Substitutions in an antibody Fv against a YCII-related domain protein

Our target was a YCII-related domain-containing protein from Atheliaceae, or possibly one domain of it: MHKFIVFAPDKSDEGCFQRRLSVRPTHLANSAKMHETGVLKIGGAILTAESITGADKKMVGSMLIIEAESLAEVKKLVEQDVYYTADVWDPEKLVIAPFVGAHM

The starting binder was this antibody Fv: VH: QVQLVQSGAEVKKPGASVKVSCKVSGYTFTVDNIHWVRQAPGKGLEWMGGFYADNPPPIYAQKFQGRVTMTEDTSTDTAYMELSSLRSEDTAVYYCATMVLGPRGGNWLDPWGQGTLVTVSS VL: QSVVTQPPSVSAAPGQKVTISCSGSSSLSSYSYVSWYQQLPGTAPKLLIYDNNKRPSGIPDRFSGSKSGTSATLGITGLQTGDEADYYCGTLDYLWAPYVFGGGTKLTVL

Predicted starting complex, target first:
């Protein structure tokens, strides 16, 4: 088993944030199951810098740490995610890479 | 057109469990996005949890995590809510309702079942 | 735990107008959509307003909704004695996904 980082920026079109919100309950339910099984080690939304202290968090992407046997397995999990299939994540900006944690 | 019909009133002792049913009927229906809301006597509405379409695991309110189980049986078009380790403060009317996922991203509950009174007393 | 704030009660005479506010929770953001529910005495709640300001079929236009920033408002004009009920706002927490109700407002028509 190896660890992989997924950096998944959202698409930049005007409608993307509403698409993200509309499918977010489904995304969170599935990611919670992946976390319980140990597949997802860390998952979260990337925010704009200006929204981190405000009442309204502006999500602009996702970051995941996934444990899997191969890069191909991680790519499959990412492509099955509702954020991918509902055009929330930008496939052209998606980064999937193996990594070794120094402090975890 | 869509109707949610719940099981009848229940009286339980502290420490027991209760399982309330919610049968979906009508022209168009789905059991895979049923949510549960309770209301203690004289109190407001309290969301307990439910399914957000495509049969992922349900999301439970933090207060009920570990005591509540929500299930659906598509062969009978019936949703269930089971609450365990009952206490007197669990006395409430329990409603099922359909969570509608709006095209703009809004969510709302429509329709509602008639409610099921659960009384927990010794 | 995140209860959206509503006034506990409001009252007005028949024919008058009343407003009920819904605000004060991190679950209720500028991105949120708010719904309103009417609960007549002894009955299940009924959807009154969805998507901030839309009425389902059968709801008269004297019921209206609006939302500005993180604050939502239900307006009721031409008050009738049959409008005596409890009113709840509700919203999906946009960040964590629980559904959240306001504390409820009892409307009395005097």
């Amino acid at each position: 088993m190896h660890k992989f980082i997924v950096f998944a920026p959202d698409k930049s079109d005007e409608g993307c944030f509403q698409r993200r919100l509309s499918v977010r309950p489904t995304h969170l339910a599935n990611s919670a199951k992946m976390h319980e099984t140990g597949v997802l080690k860390i998952g979260g939304a990337i925010l704009t810098a200006e929204s981190i202290t405000g009442a309204d968090k502006k999500m602009v992407g996702s970051m995941l740490i996934i444990e899997a046997e191969s890069l191909a397995e991680v790519k499959k999990l990412v492509e099955q995610d509702v954020y991918y299939t509902a055009d929330v994540w930008d496939p052209e900006k998606l980064v999937i890479a193996p990594f070794v944690g120094a402090h975890m | 057109q869509v109707q949610l019909v719940q099981s009848g009133a229940e009286v339980k002792k502290p420490g027991a469990s209760v399982k309330v049913s919610c049968k979906v009927s009508g022209y168009t229906f789905t059991v895979d996005n049923i949510h549960w809301v309770r209301q203690a006597p004289g109190k407001g509405l309290e969301w307990m949890g439910g399914f957000y379409a495509d049969n992922p695991p349900p999301i439970y309110a933090q207060k009920f995590q570990g005591r509540v189980t929500m299930t659906e049986d598509t062969s009978t078009d019936t949703a269930y809510m089971e609450l365990s380790s009952l206490r007197s403060e669990d006395t409430a009317v329990y409603y099922c309702a359909t969570m509608v996922l709006g095209p703009r991203g809004g969510n709302w509950l429509d329709p509602w079942g008639q409610g099921t009174l659960v009384t927990v007393s010794s | 735990q995140s209860v959206v704030t509503q006034p506990p009660s409001v009252s007005a005479a028949p024919g008058q107008k009343v407003t009920i506010s819904c605000s004060g929770s991190s679950s209720l953001s500028s991105y949120s959509y708010v719904s309103w529910y009417q609960q007549l005495p002894g009955t299940a709640p009924k959807l009154l307003i969805y998507d901030n300001n839309k009425r389902p079929s059968g709801i008269p236009d004297r019921f209206s909704g609006s939302k500005s920033g993180t604050s939502a408002t239900l307006g009721i004009t031409g008050l009738q004695t049959g409008d005596e009920a409890d009113y709840y706002c509700g919203t999906l927490d946009y960040l964590w996904a629980p559904y959240v109700f306001g504390g409820g407002t009892k409307l009395t028509v005097l």

The site had two parts, a helical stretch of the target from F17 to K33 and a loop from D56 to M59. At the outset, CDR-H2 lay against P25, A29 and K33, while CDR-L1 and CDR-L3 reached across both parts. I will prefix every binder residue with VH or VL, so unprefixed residues are the target's, and numbering is sequential along each chain. The structures and the effects on binding were computed, not measured, and may be mistaken.

We begin with VL Y33P, which was predicted to be neutral. In CDR-L1 the tyrosine had rested against Q18, whereas proline made no lasting contact. Meanwhile VH P56 settled against N30 and VL Y31 against L21, so the lost contact was perhaps either minor or offset. The starting design stayed in place.

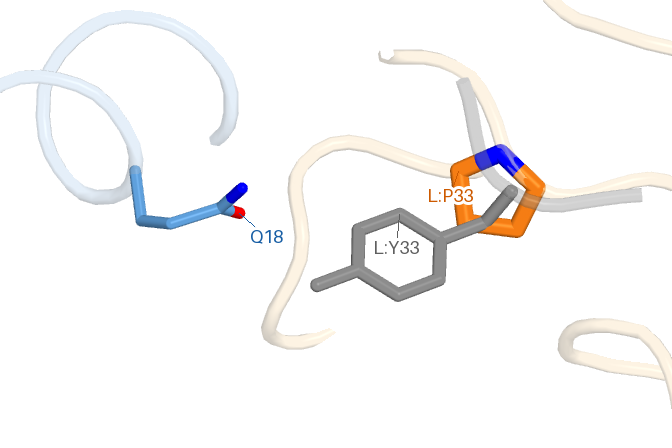
VL Y33P is shown with target Q18, with the old side chain in gray, the new one in orange and the target in blue. Only one of the repeated predictions is pictured each time, with dashes for its possible hydrogen bonds; the text follows the consensus of the predictions, so the two can differ.

With VH P56S + VH R104S, predicted affinity rose sharply. The CDR-H2 proline had only grazed A29 and N30, but serine hydrogen-bonded to N30, whose amide is a natural partner for a small hydroxyl group. In CDR-H3, the arginine had hardly reached Q18, and the serine replacing it bonded to Q18 through its backbone. VL Y31 also gained contact with L21. Either new hydrogen bond could have helped, and this variant did not separate them. Both substitutions were carried forward in the best design so far.

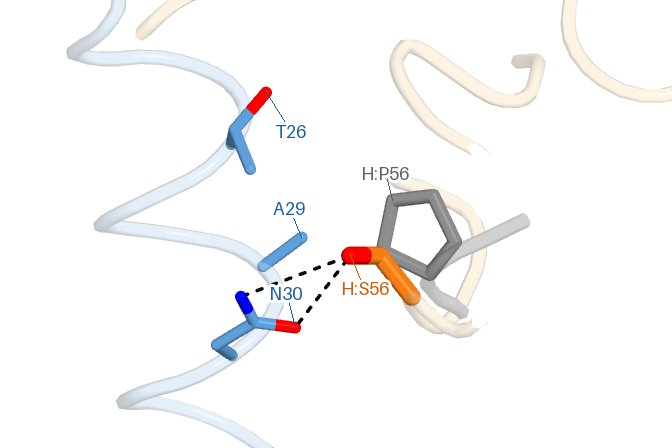
VH P56S is shown with target T26, A29 and N30.

The pair VL Y31D + VL Y94L was predicted to be strongly deleterious. VL Y31 had lain against F17, L21 and D56, while VL Y94, in CDR-L3, had touched L21 and M59 and hydrogen-bonded to the backbone of K57. The variant could not be placed reliably on the target, so I cannot describe its new contacts. Taking both rings away from a largely hydrophobic patch, and putting a negative charge near D56, were plausible causes. The pair was dropped.

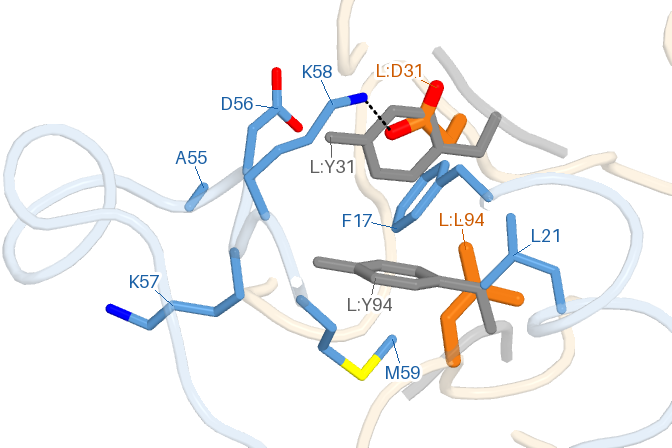
VL Y31D + VL Y94L is shown with target F17, L21 and A55 through M59.

Next came VH N107W, and predicted affinity rose by a wide margin. The asparagine in CDR-H3 had made no steady contact, but tryptophan reached P25. A proline ring packs well against an aromatic face, which probably explains the gain. Elsewhere, VH L101 came against S22, and VL L95 lost touch with K57. The tryptophan joined the two serines in the best design so far.

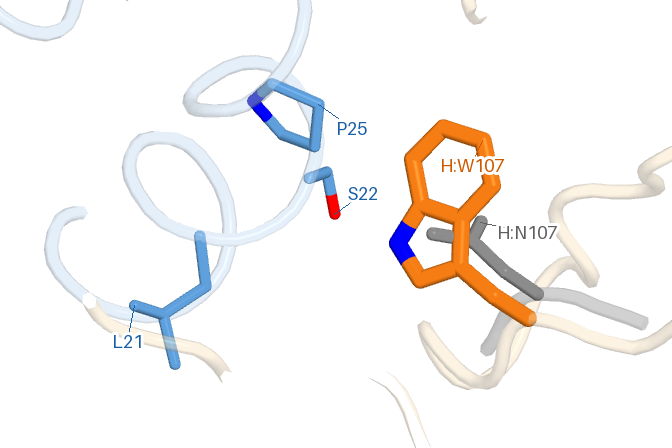
VH N107W is shown with target L21, S22 and P25.

VL S30H left predicted affinity essentially unchanged. This CDR-L1 serine had hydrogen-bonded to D56 through both backbone and side chain. Histidine did the same and also leaned on D56, while VL L95 regained K57. Apparently either polar side chain could satisfy the aspartate, and the extra packing added little. The serine was retained.

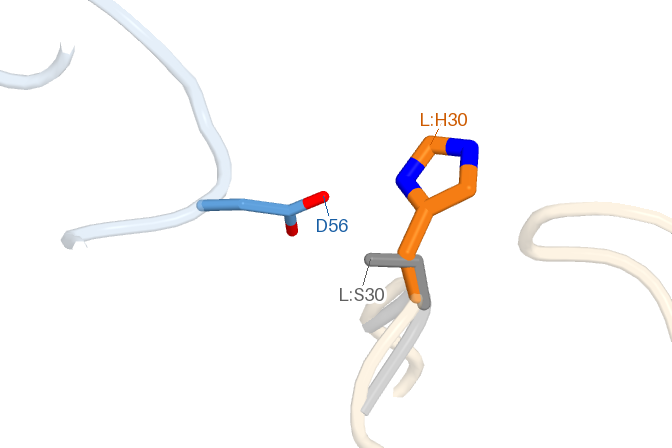
VL S30H is shown with target D56.

For VH P57H + VL L92V, predicted affinity fell steeply. The CDR-H2 proline had sat on A29 and N30; histidine lay farther along the helix, against A32, K33 and E36, and hydrogen-bonded to E36. In CDR-L3, valine only brushed P25, as leucine had. New contacts appeared, including hydrogen bonds from the VH N55 backbone to K33 and from VH W107 to the S22 backbone. However, VH S56 lost its bond to N30, VH I59 left P25, and VL Y31 left D56. I suspect that the rearrangement of CDR-H2 cost more than it gained, though the valine may have contributed. Neither substitution was kept.

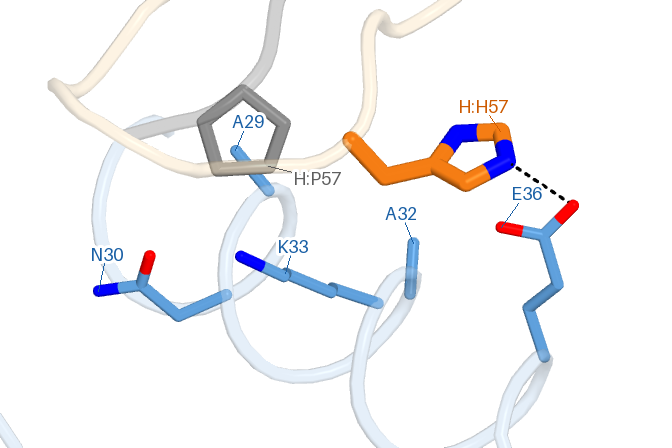
VH P57H is shown with target A29, N30, A32, K33 and E36.

VH Y52V, also in CDR-H2, was predicted to be highly deleterious and was set aside. The tyrosine had packed against P25, and valine touched both P25 and T26. VH L101 lost S22, while VL L95 picked up K57. Merely touching P25 was evidently not enough, and a short branched side chain was probably a poor replacement for a flat ring.

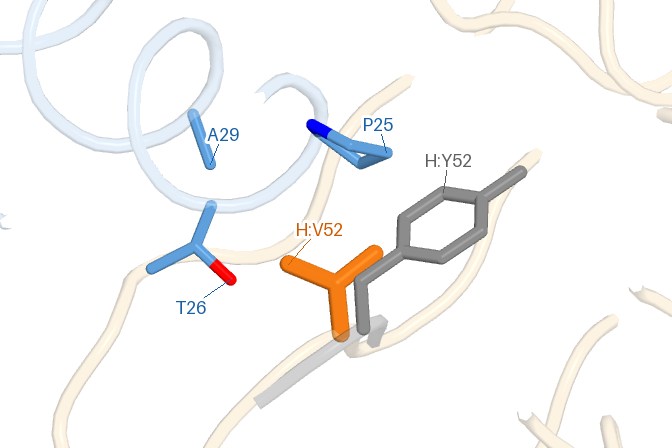
VH Y52V is shown with target P25, T26 and A29.

Predicted affinity fell a long way with VH S56G, so the serine stayed. Its hydrogen bond to N30 gave way to a glancing contact from glycine, and new packing of VL L92 on P25 did not compensate. This single substitution supported the idea that the bond to N30 mattered, although glycine may also have loosened the loop.

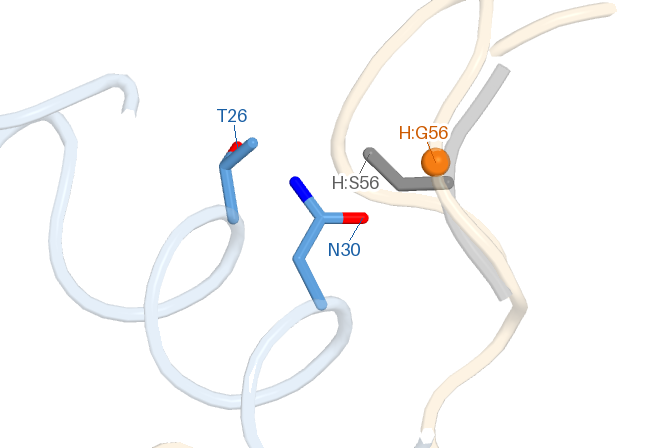
VH S56G is shown with target T26 and N30.

With VH Y52W, there was a large fall in predicted affinity. Tryptophan lay against P25 as tyrosine had. VH W107 even gained a hydrogen bond to the S22 backbone, VL L92 met P25, and VL L95 met K57. The contacts do not explain this result, though the larger ring may have fitted the space less well. The tyrosine was kept.

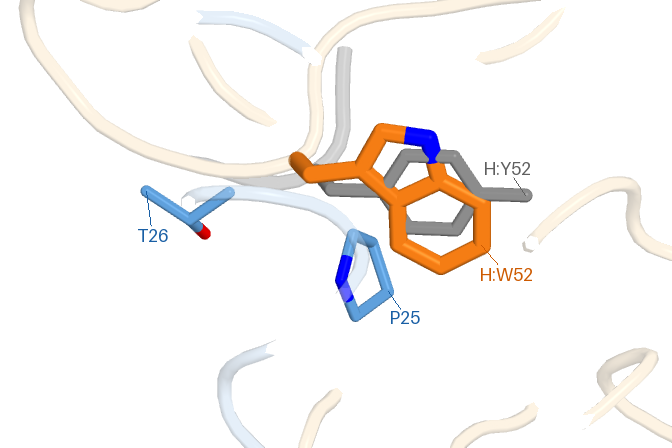
VH Y52W is shown with target P25 and T26.

The variant VH G105I + VL Y94L was predicted to be severely deleterious. In CDR-H3, glycine had skimmed Q18 and S22, and isoleucine packed against these and L21. In CDR-L3, leucine preserved the L21 contact and the backbone bond to R24, but lost M59 and the hydrogen bond to the K57 backbone. VL Y31 also came away from L21, while VL L95 gained K57. Leucine lacks tyrosine's reach and hydroxyl, and isoleucine may have crowded L21, so either could have been responsible. Both were discarded.

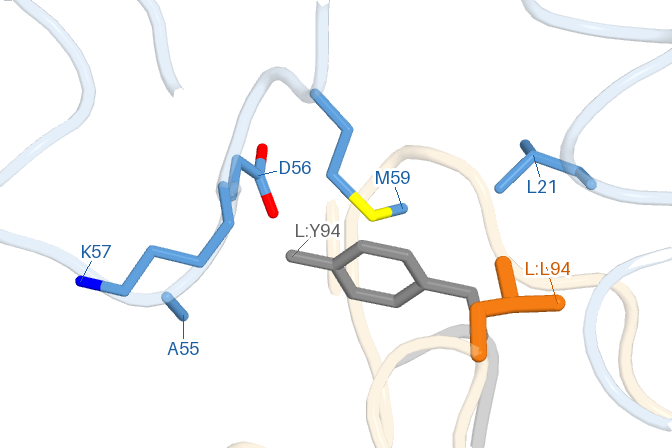
VL Y94L is shown with target L21, A55, D56, K57 and M59.

When VH Y52W + VH V100R was tried, predicted affinity fell far below that of the best design so far. Tryptophan again took over the contact with P25, and in CDR-H3 neither valine nor arginine steadily touched the target. VL Y94 traded packing on M59 for K57, with VL L92 gaining P25 and VL L95 gaining K57. Since the tryptophan had already fared badly alone, we learned little about the arginine, and the pair was not kept.

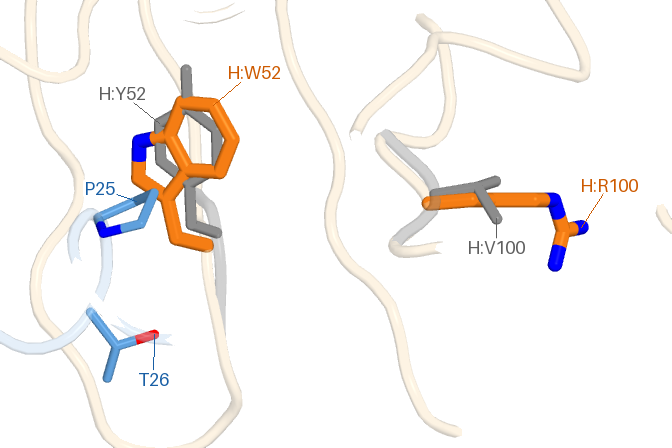
VH Y52W + VH V100R is shown with target P25 and T26.

VH Y52F was predicted to be neutral, and the best design so far stood. Phenylalanine preserved the packing on P25, while VL Y94 gained packing on K57 and lost its backbone bond to R24. Taken with valine and tryptophan, this suggested that the position called for a single six-membered aromatic ring and could spare the hydroxyl.

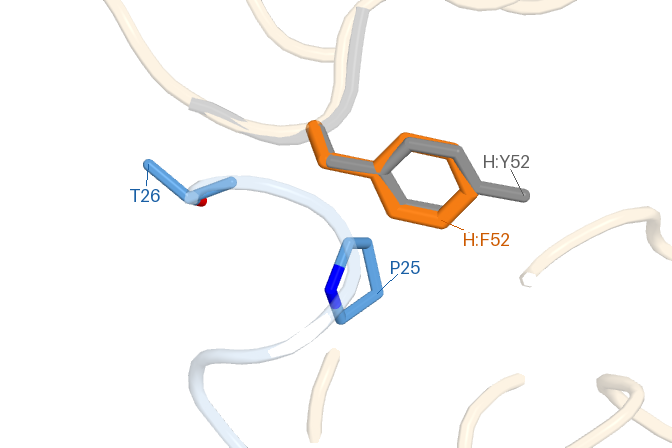
VH Y52F is shown with target P25 and T26.

With VL Y31M + VL Y94R, predicted affinity fell heavily. VL Y31 had covered F17, L21, D56 and K57, and VL Y94 had engaged L21, R24, K57 and M59. No trustworthy arrangement of the new complex emerged, and the variant was dropped. Flexible methionine and charged arginine presumably could not stand in for rigid rings spanning helix and loop, but their separate effects remained unknown.

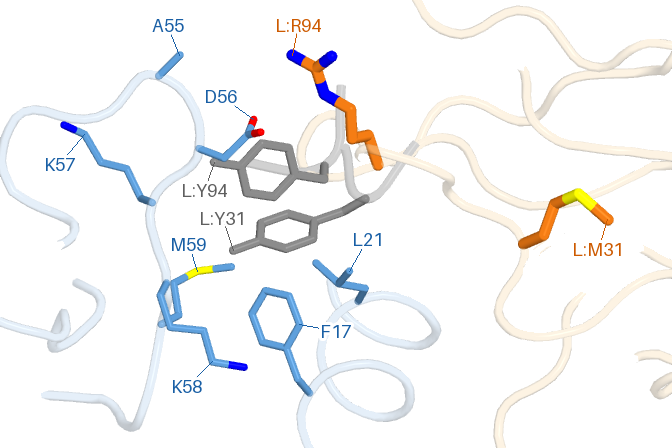
VL Y31M + VL Y94R is shown with target F17, L21 and A55 through M59.

VL Y31F was predicted to be strongly deleterious and was not adopted. Phenylalanine gave up the tyrosine's packing on F17, L21, D56 and K57, and made only a backbone hydrogen bond to D56. VL S30 lost its bonds to D56, VL Y94 lost its bond to K57, and VL S29 instead paired with K57, backbone to backbone. Removing a hydroxyl, tolerated at VH Y52, here seemed to shift how the light chain sat on the loop, even though that hydroxyl had shown no hydrogen bond to the target.

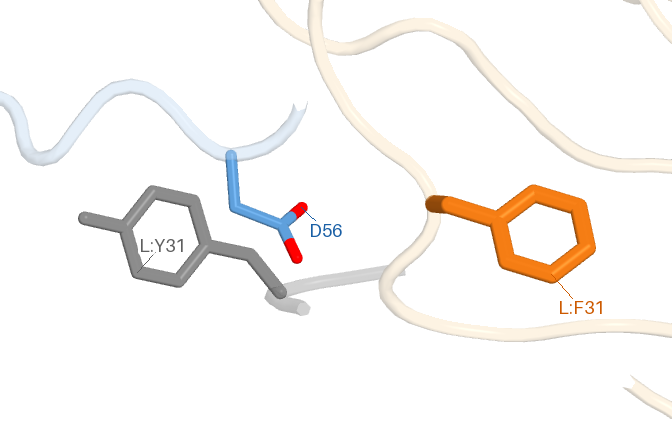
VL Y31F is shown with target D56, with the old binder superimposed on the new pose.

Under VL Y94S, predicted affinity fell greatly. Serine kept the backbone bond to R24 but lost the packing on L21 and M59 and the bond to the K57 backbone; VL L95 gained contact with K57. A hydroxyl on so short a side chain probably could not reach the loop, and there was no ring to cover the hydrophobic residues. The tyrosine remained.

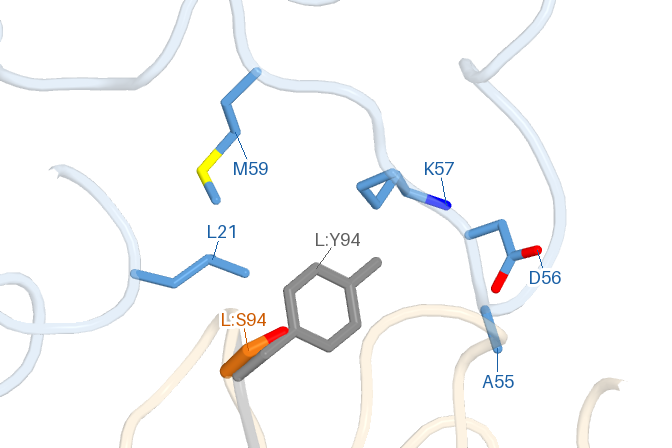
VL Y94S is shown with target L21, A55, D56, K57 and M59.

The best design overall carried VH P56S + VH R104S + VH N107W, with a confidently modelled interface and a predicted affinity far above that of the start. Here is its sequence: VH: QVQLVQSGAEVKKPGASVKVSCKVSGYTFTVDNIHWVRQAPGKGLEWMGGFYADNSPPIYAQKFQGRVTMTEDTSTDTAYMELSSLRSEDTAVYYCATMVLGPSGGWWLDPWGQGTLVTVSS VL: QSVVTQPPSVSAAPGQKVTISCSGSSSLSSYSYVSWYQQLPGTAPKLLIYDNNKRPSGIPDRFSGSKSGTSATLGITGLQTGDEADYYCGTLDYLWAPYVFGGGTKLTVL

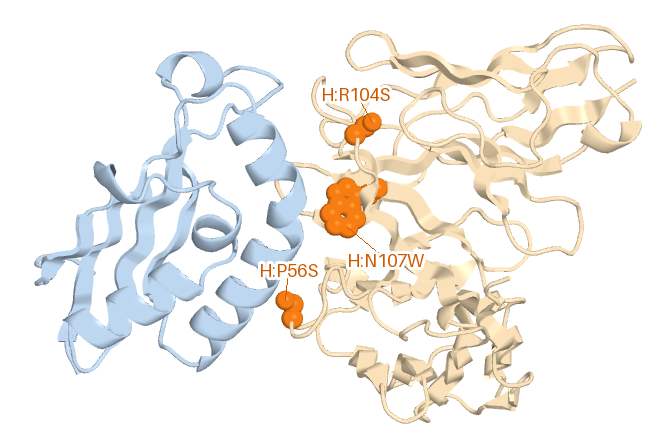
The whole final complex is shown with the target in pale blue, the binder in pale orange and the side chains of VH P56S + VH R104S + VH N107W as orange spheres.

So what did this target want from a binder? On the helix, the predictions favored surrounding P25 with tryptophan at VH 107 and tyrosine or phenylalanine at VH 52, alongside VH I59 and VL A97. They favored serine at VH 56 to hydrogen-bond with N30, while serine at VH 104 was never assessed alone. Between helix and loop, they favored tyrosines at VL 31 and VL 94, together covering F17, L21 and M59, with serine or histidine at VL 30 bonding to D56. The ring at VL 33 appeared dispensable in the starting design.

The predictions argued against valine or tryptophan at VH 52, glycine at VH 56, and every tested replacement of the tyrosines at VL 31 and VL 94, even phenylalanine at VL 31. Histidine at VH 57 and isoleucine at VH 105 were suspect too, though each was tried only in a pair. Those pairs made new contacts while disturbing established ones, and the predictions favored keeping the established ones.